Student: Which surface does this nanobody cover on its target, the HTH La-type RNA-binding domain-containing protein from Emiliania huxleyi?

Target: MAEAASDSSLAPPAELVSQLGFYFSDSNLRRDRFLIRLTGADGTGAVPIETLATFNRVAAHTQDVGVIVAALRQAPGLVVSDDEQSVRRVSPLP

Starting nanobody: QVQLQESGGGLVQAGGSLRLSCAASGRTSNIVIWGWFRQAPGKEREFVATVVVSVDIIVYADFVKGRFTLSRDNAKNMVYLQMNSLKPEDTAVYYCGAVTRVLRGGRRSVEFYWGQGTQVTVSS

This is the structural model for those sequences.
Amino acid sequence: MAEAASDSSLAPPAELVSQLGFYFSDSNLRRDRFLIRLTGADGTGAVPIETLATFNRVAAHTQDVGVIVAALRQAPGLVVSDDEQSVRRVSPLP
Amino acid sequence: QVQLQESGGGLVQAGGSLRLSCAASGRTSNIVIWGWFRQAPGKEREFVATVVVSVDIIVYADFVKGRFTLSRDNAKNMVYLQMNSLKPEDTAVYYCGAVTRVLRGGRRSVEFYWGQGTQVTVSS
């Protein structure tokens, strides 16, 4: 195990932060048939973080859910739940 | 930690129906996503229908267009795919797939499992 990739206190890969932010972006989310089913039409429903781990572009970075949580916390406009099980948009889709 | 076994494939005429079954065994309480994927010759494996277990939301690929229905029997650890109005382009090997939560070195992680696949052939 690479030590740099194992600790949620370490900076997550910048590309992962960007990818996660993109999934929930105004332009992408309204066209993502899978994610929109989870968030609902206005985009504010909570998405299980373990579901995001199944996405190919996320899995290419890591299968460590703690790293995904750390990346979500750095992505603007997203809120990770207190129990670290889900994430949602702060604002509805325009 | 999870084993998946598909059944129910076969040869059917266009417009016909088939029901696929997938039995899961092992540490099935850890499954977070469970469902069906397919792969036609010369093509990449593609998502067909899955359930996101924690929220009990079923998601279908666009090409399904209401023709397929995913269902579960939690007591038997089974997931099913009812396939109606089958078309020749539905011909593929259908795989049951699951993603589980696991711990690796004490850290939350996920792991992917696939069944052996079941052939579905739709003749015109």

Tutor: A largely helical one. The nanobody's CDR2 loop and framework cover target Arg33, Phe34, Arg37 and Leu38. CDR1 lies over Glu50, Thr51 and Thr54, while CDR3 reaches from there to Gln63, Asp64 and Val65. Numbering is sequential along each chain, with no antibody scheme. All structures and binding effects here are computed rather than measured, and may be mistaken.

Student: Is the Arg108→Tyr variant a stronger binder than the starting design?

Tutor: No, it is predicted to be far weaker. In CDR3, Arg108 rests against target Val65, pairs backbones with it, and hydrogen-bonds to the backbone of Glu84. The tyrosine variant has no reliable pose, so its contacts are unknown.

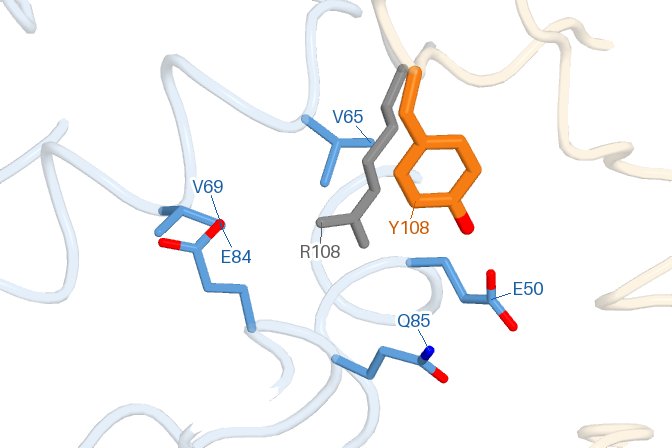
Arg108→Tyr, with the old side chain gray, the new one orange, and target residues including Glu50, Val65 and Glu84 blue. The close-ups each come from a single predicted structure, whose polar contacts are dashed; the description keeps to bonds found in a majority of the models.

Student: What is the expected outcome of Arg108→Lys relative to the start?

Tutor: Likely much impaired. Lysine keeps both contacts with target Val65 but loses the Glu84 bond. The pose shifts, and binder Ile58 loses its backbone hydrogen bond to target Arg37. Positive charge alone seems insufficient without arginine's longer reach and extra hydrogen-bond donors.

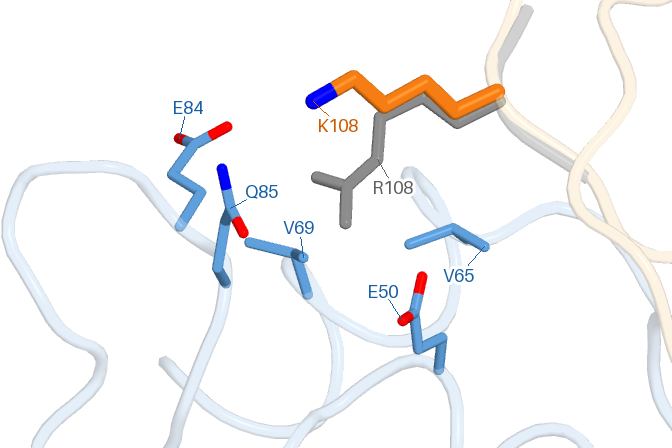
Arg108→Lys beside target Glu50, Val65 and Glu84.

Student: Would ordering Glu111→Tyr give me a better binder than I have now?

Tutor: No, a worse one, by prediction. Glu111 in CDR3 has no lasting target contact, and tyrosine only grazes target Gln63. Binder Arg108 gains a hydrogen bond to target Gln85, but binder Ser109 loses one to the Gln63 backbone, perhaps a poor trade.

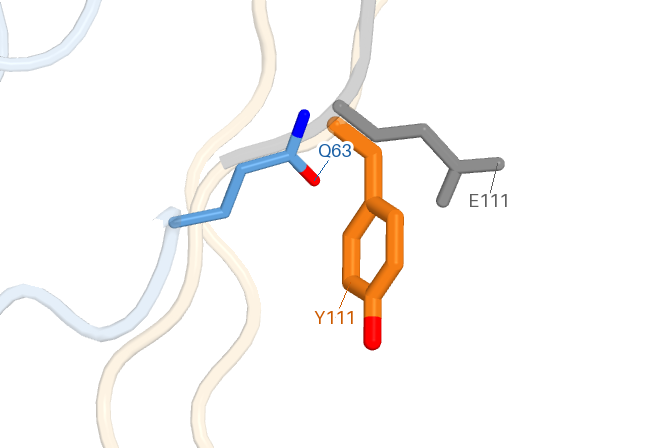
Glu111→Tyr beside target Gln63.

Student: After Val55→Phe, does the binder attach better than before?

Tutor: No, it is expected to attach far less well. Val55 in CDR2 just brushes target Leu38 and Pro48. With phenylalanine the binder cannot be placed confidently; the ring may be too bulky there.

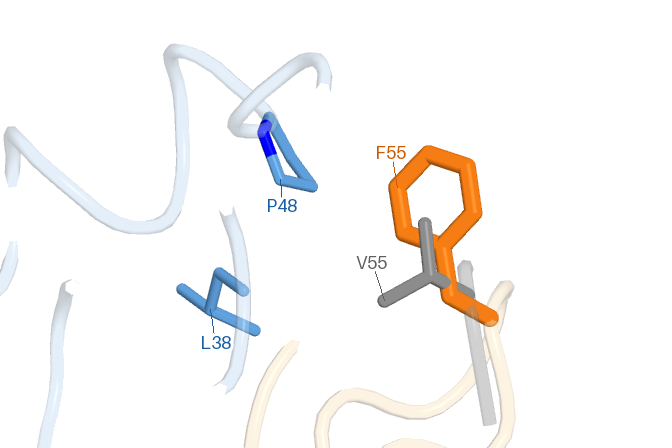
Val55→Phe laid onto the earlier pose, near target Leu38 and Pro48.

Student: Does it bind better with Val55→Ile?

Tutor: Yes, predicted binding is better. Isoleucine settles against target Pro48, which valine hardly reaches, so one extra carbon plausibly closes a small hydrophobic gap. This variant becomes the working design.

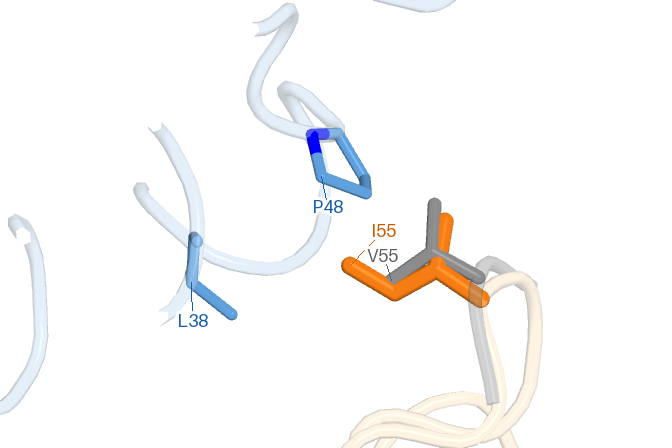
Val55→Ile near target Leu38 and Pro48.

Student: How does the Ile57→Val variant bind compared with the working design?

Tutor: More weakly, as modelled. Both residues at this CDR2 position lie against target Arg37 and Leu38, so the contacts alone don't explain the drop.

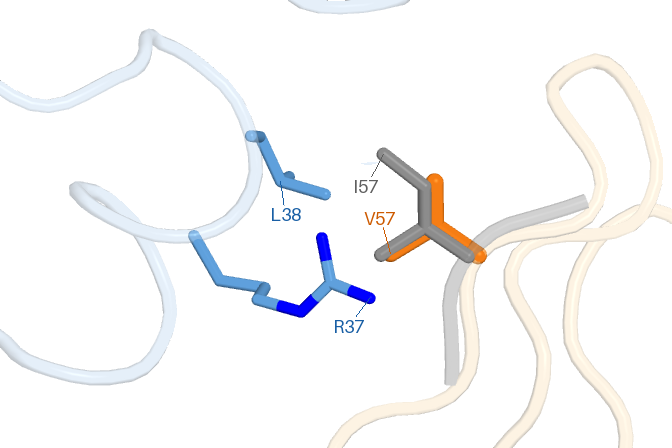
Ile57→Val beside target Arg37 and Leu38.

Student: Is the Phe112→Tyr variant a stronger binder?

Tutor: No, far weaker in the prediction. Phe112 in CDR3 leans on target Thr54 and Gln63, whereas the variant has no dependable pose. The only addition is a hydroxyl, which may lack room or a hydrogen-bond partner.

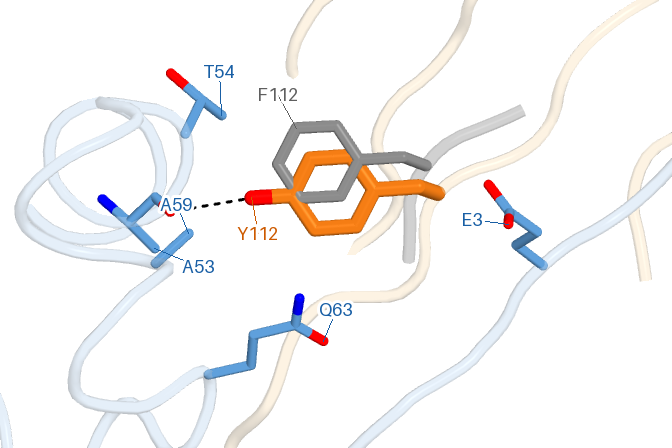
Phe112→Tyr with target Ala53, Thr54, Ala59 and Gln63.

Student: What is the expected outcome of Arg107→Asn?

Tutor: Likely severely impaired relative to the working design. Arg107 in CDR3 forms a salt bridge with target Asp64. Short, neutral asparagine cannot supply that charge pairing, which may be why no convincing pose emerges.

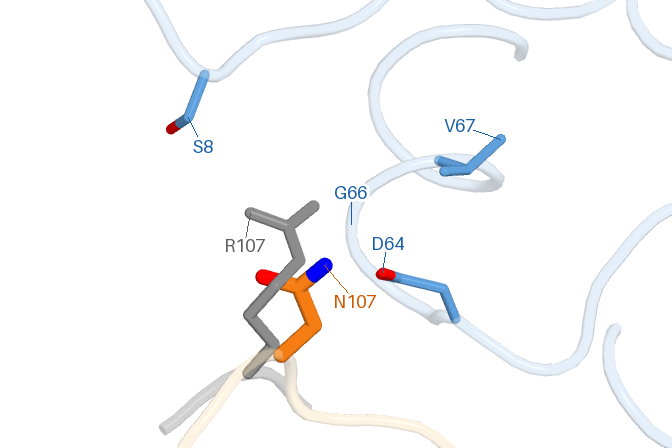
Arg107→Asn laid onto the earlier pose, near target Asp64 and Gly66.

Student: Would ordering Ile57→Leu give me a better binder?

Tutor: No, a worse one is predicted. Leucine still meets target Arg37 and Leu38, but binder Ile33, Ile55 and Val110 lose their packing against target Thr51, Pro48 and Glu50, respectively. Moving the side chain's branch point may alter how the whole binder sits.

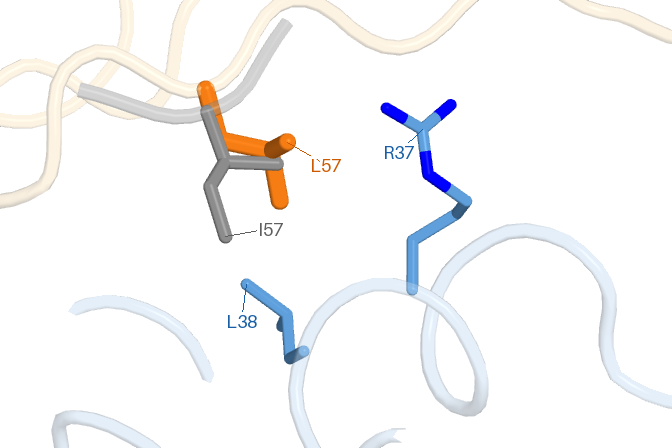
Ile57→Leu beside target Arg37 and Leu38.

Student: With Ile55 in place, does the binder attach better after Arg108→Tyr?

Tutor: No, it is computed to attach far less well. In this working design, arginine has a salt bridge to target Glu50 as well as its Val65 and Glu84 contacts. Neutral tyrosine cannot form that bridge, and the variant's pose is again uncertain.

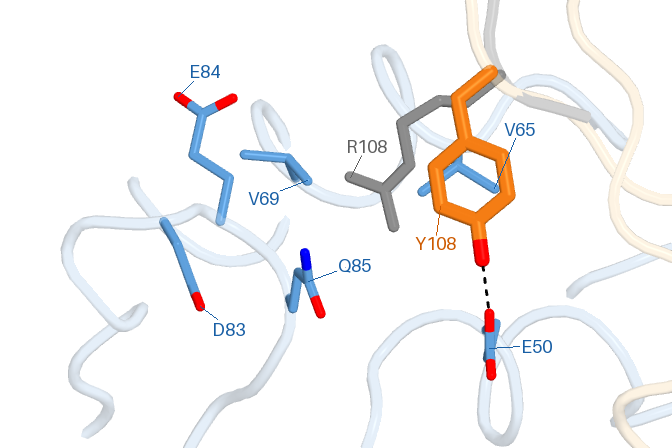
Arg108→Tyr among target Glu50, Val65, Asp83 and Glu84.

Student: Does it bind better with Arg107→Met?

Tutor: No, predicted binding is far worse, with no trustworthy pose. Methionine offers much of arginine's length but no charge for target Asp64. Together with the asparagine round, this suggests that the salt bridge matters.

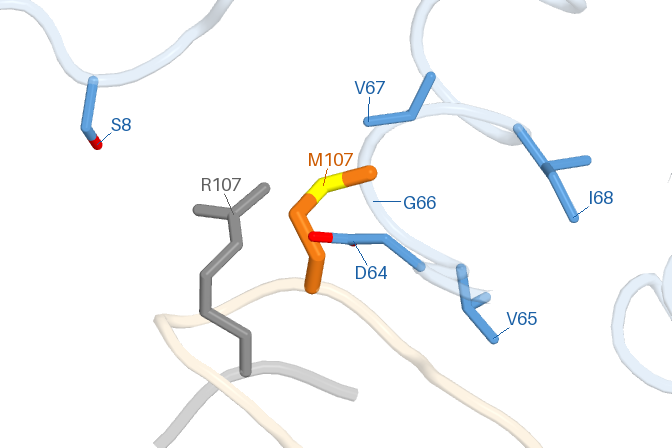
Arg107→Met laid onto the earlier pose, near target Asp64, Val65 and Gly66.

Student: How does the Val110→Ile variant compare with the working design?

Tutor: It is modelled to bind more tightly. Val110 in CDR3 touches target Glu50, Ala53 and Gln63, and pairs backbones with Gln63. Isoleucine keeps Glu50 and Ala53 but exchanges both Gln63 contacts for packing against Thr54. Binder Phe112 also leaves Gln63, while binder Val52 gains target Pro48. A fuller fit against the helix may outweigh the losses. The mutation is carried forward.

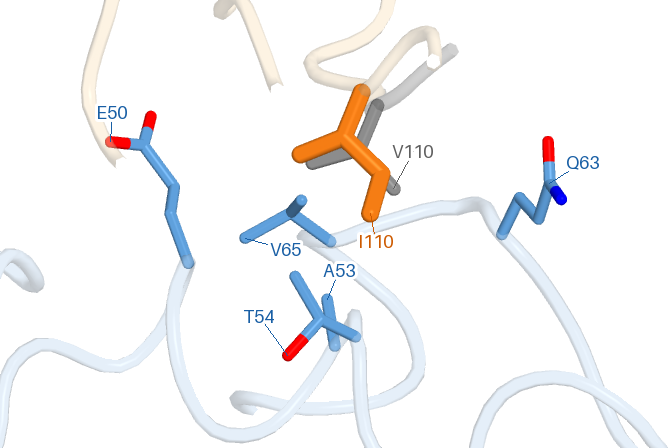
Val110→Ile with target Glu50, Ala53, Thr54 and Gln63.

Student: Is the Arg108→Asp variant stronger than that design?

Tutor: No, it is predicted to be far weaker, and its placement is unresolved. Aspartate puts a negative charge where arginine pairs with target Glu50 and bonds to the Glu84 backbone, so repulsion probably compounds the loss of reach.

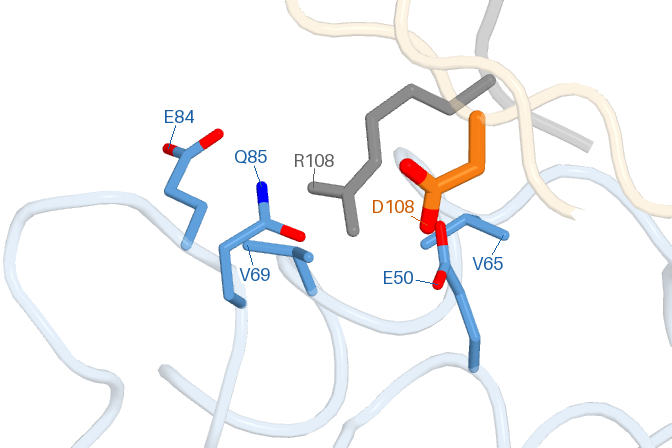
Arg108→Asp laid onto the earlier pose, near target Glu50, Val65 and Glu84.

Student: What is the expected outcome of Ile33→Met?

Tutor: Likely improved. Ile33 in CDR1 contacts target Thr51 and Thr54, and methionine keeps only Thr51. Elsewhere, binder Thr50 gains packing against target Phe34, and binder Arg107 against target Asp64. The flexible, unbranched chain may let the rest of the interface settle. Met33 joins the working design.

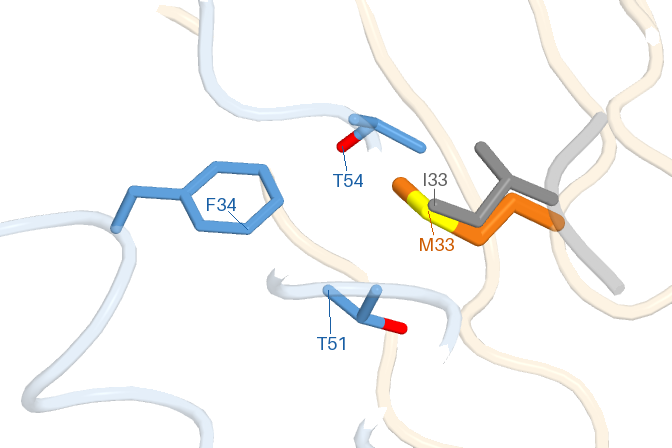
Ile33→Met near target Phe34, Thr51 and Thr54.

Student: Would ordering Met33→Phe give me a better binder than I have now?

Tutor: No, expect a worse one. The ring reaches target Phe34 and Thr54 as well as Thr51, and binder Val52, Arg101 and Arg108 gain contacts with target Thr51, Glu50 and Gln85, respectively. However, Val52 comes off target Leu38 and Pro48, and binder Thr50 off Phe34. The rigid ring may win its contacts at the expense of more useful ones.

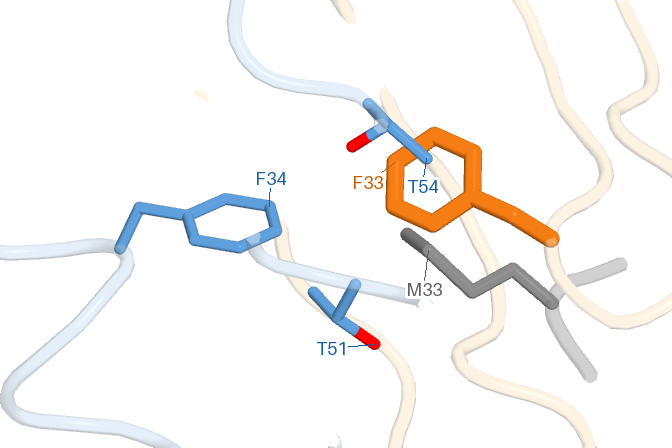
Met33→Phe near target Phe34, Thr51 and Thr54.

Student: Now that it also carries Met33 and Ile110, does the binder attach better after Arg108→Tyr?

Tutor: No, less well, according to the prediction. Tyrosine keeps both contacts with target Val65, and it touches and hydrogen-bonds to Glu50, but the salt bridge and the Glu84 bond are gone. Binder Ser109 also loses its bond to target Gln63, and binder Ile110 its contact with Glu50. A hydroxyl appears to be a poor substitute for arginine's charged tip.

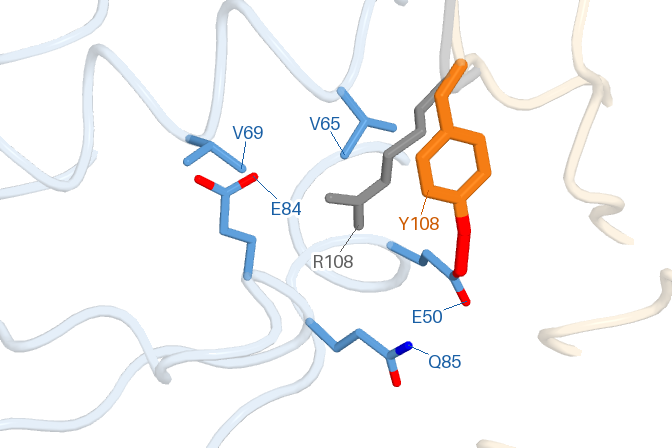
Arg108→Tyr beside target Glu50, Val65 and Glu84.

Student: Does it bind better with Ile57→Trp?

Tutor: No, computed binding is far worse. Like isoleucine, tryptophan lies against target Arg37 and Leu38. Binder Met33 gains target Thr54, and binder Ile110 gains packing and a backbone bond with target Gln63. But binder Thr50 loses target Phe34, and binder Val52 loses Leu38 and Pro48, suggesting that the large ring pries part of CDR2 away.

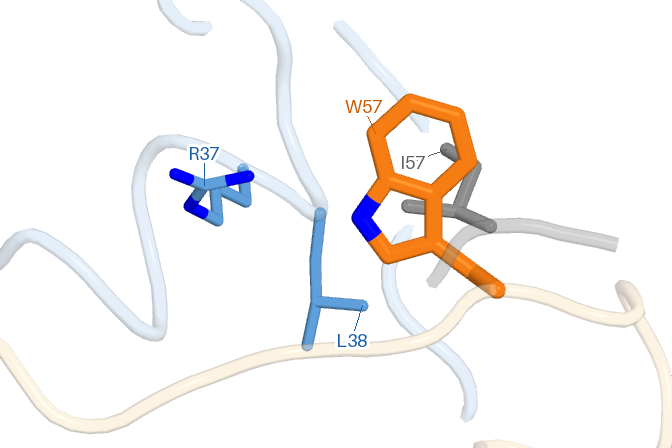
Ile57→Trp beside target Arg37 and Leu38.

Student: Which design comes out best overall?

Tutor: The one with Ile33→Met, Val55→Ile and Val110→Ile. It is predicted to bind far better than the start, with a confidently modelled interface.

Final nanobody: QVQLQESGGGLVQAGGSLRLSCAASGRTSNIVMWGWFRQAPGKEREFVATVVVSIDIIVYADFVKGRFTLSRDNAKNMVYLQMNSLKPEDTAVYYCGAVTRVLRGGRRSIEFYWGQGTQVTVSS

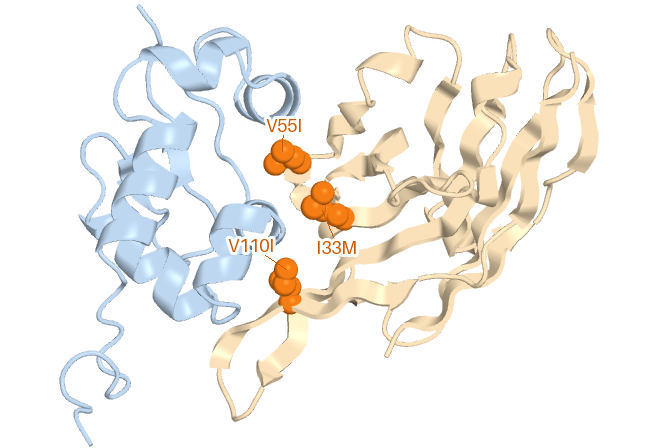
The final complex, with the target pale blue, the binder pale orange, and binder Met33, Ile55 and Ile110 as orange spheres.

Student: What does this target want from a binder?

Tutor: The predictions favor two arginines in CDR3 facing its acidic residues: Arg107 for target Asp64, and Arg108 for target Glu50, Val65 and the Glu84 backbone. Binder Arg101 and Asp62 add salt bridges to target Glu50 and Arg33, and binder Phe47, Thr50 and Val59 cover target Phe34, though no round varies these.

Elsewhere they favor closely fitted hydrophobic side chains: flexible Met33 against target Thr51, Ile55 and Ile57 around target Pro48, Leu38 and Arg37, and Ile110 and Phe112 against target Thr54. They disfavor replacing either arginine at 107 or 108, shrinking or rebranching Ile57, adding a hydroxyl to Phe112, and the aromatic residues tried at binder positions 33, 55, 57 and 111. The predicted gains come from modest changes in hydrophobic shape that leave the charge pairs intact.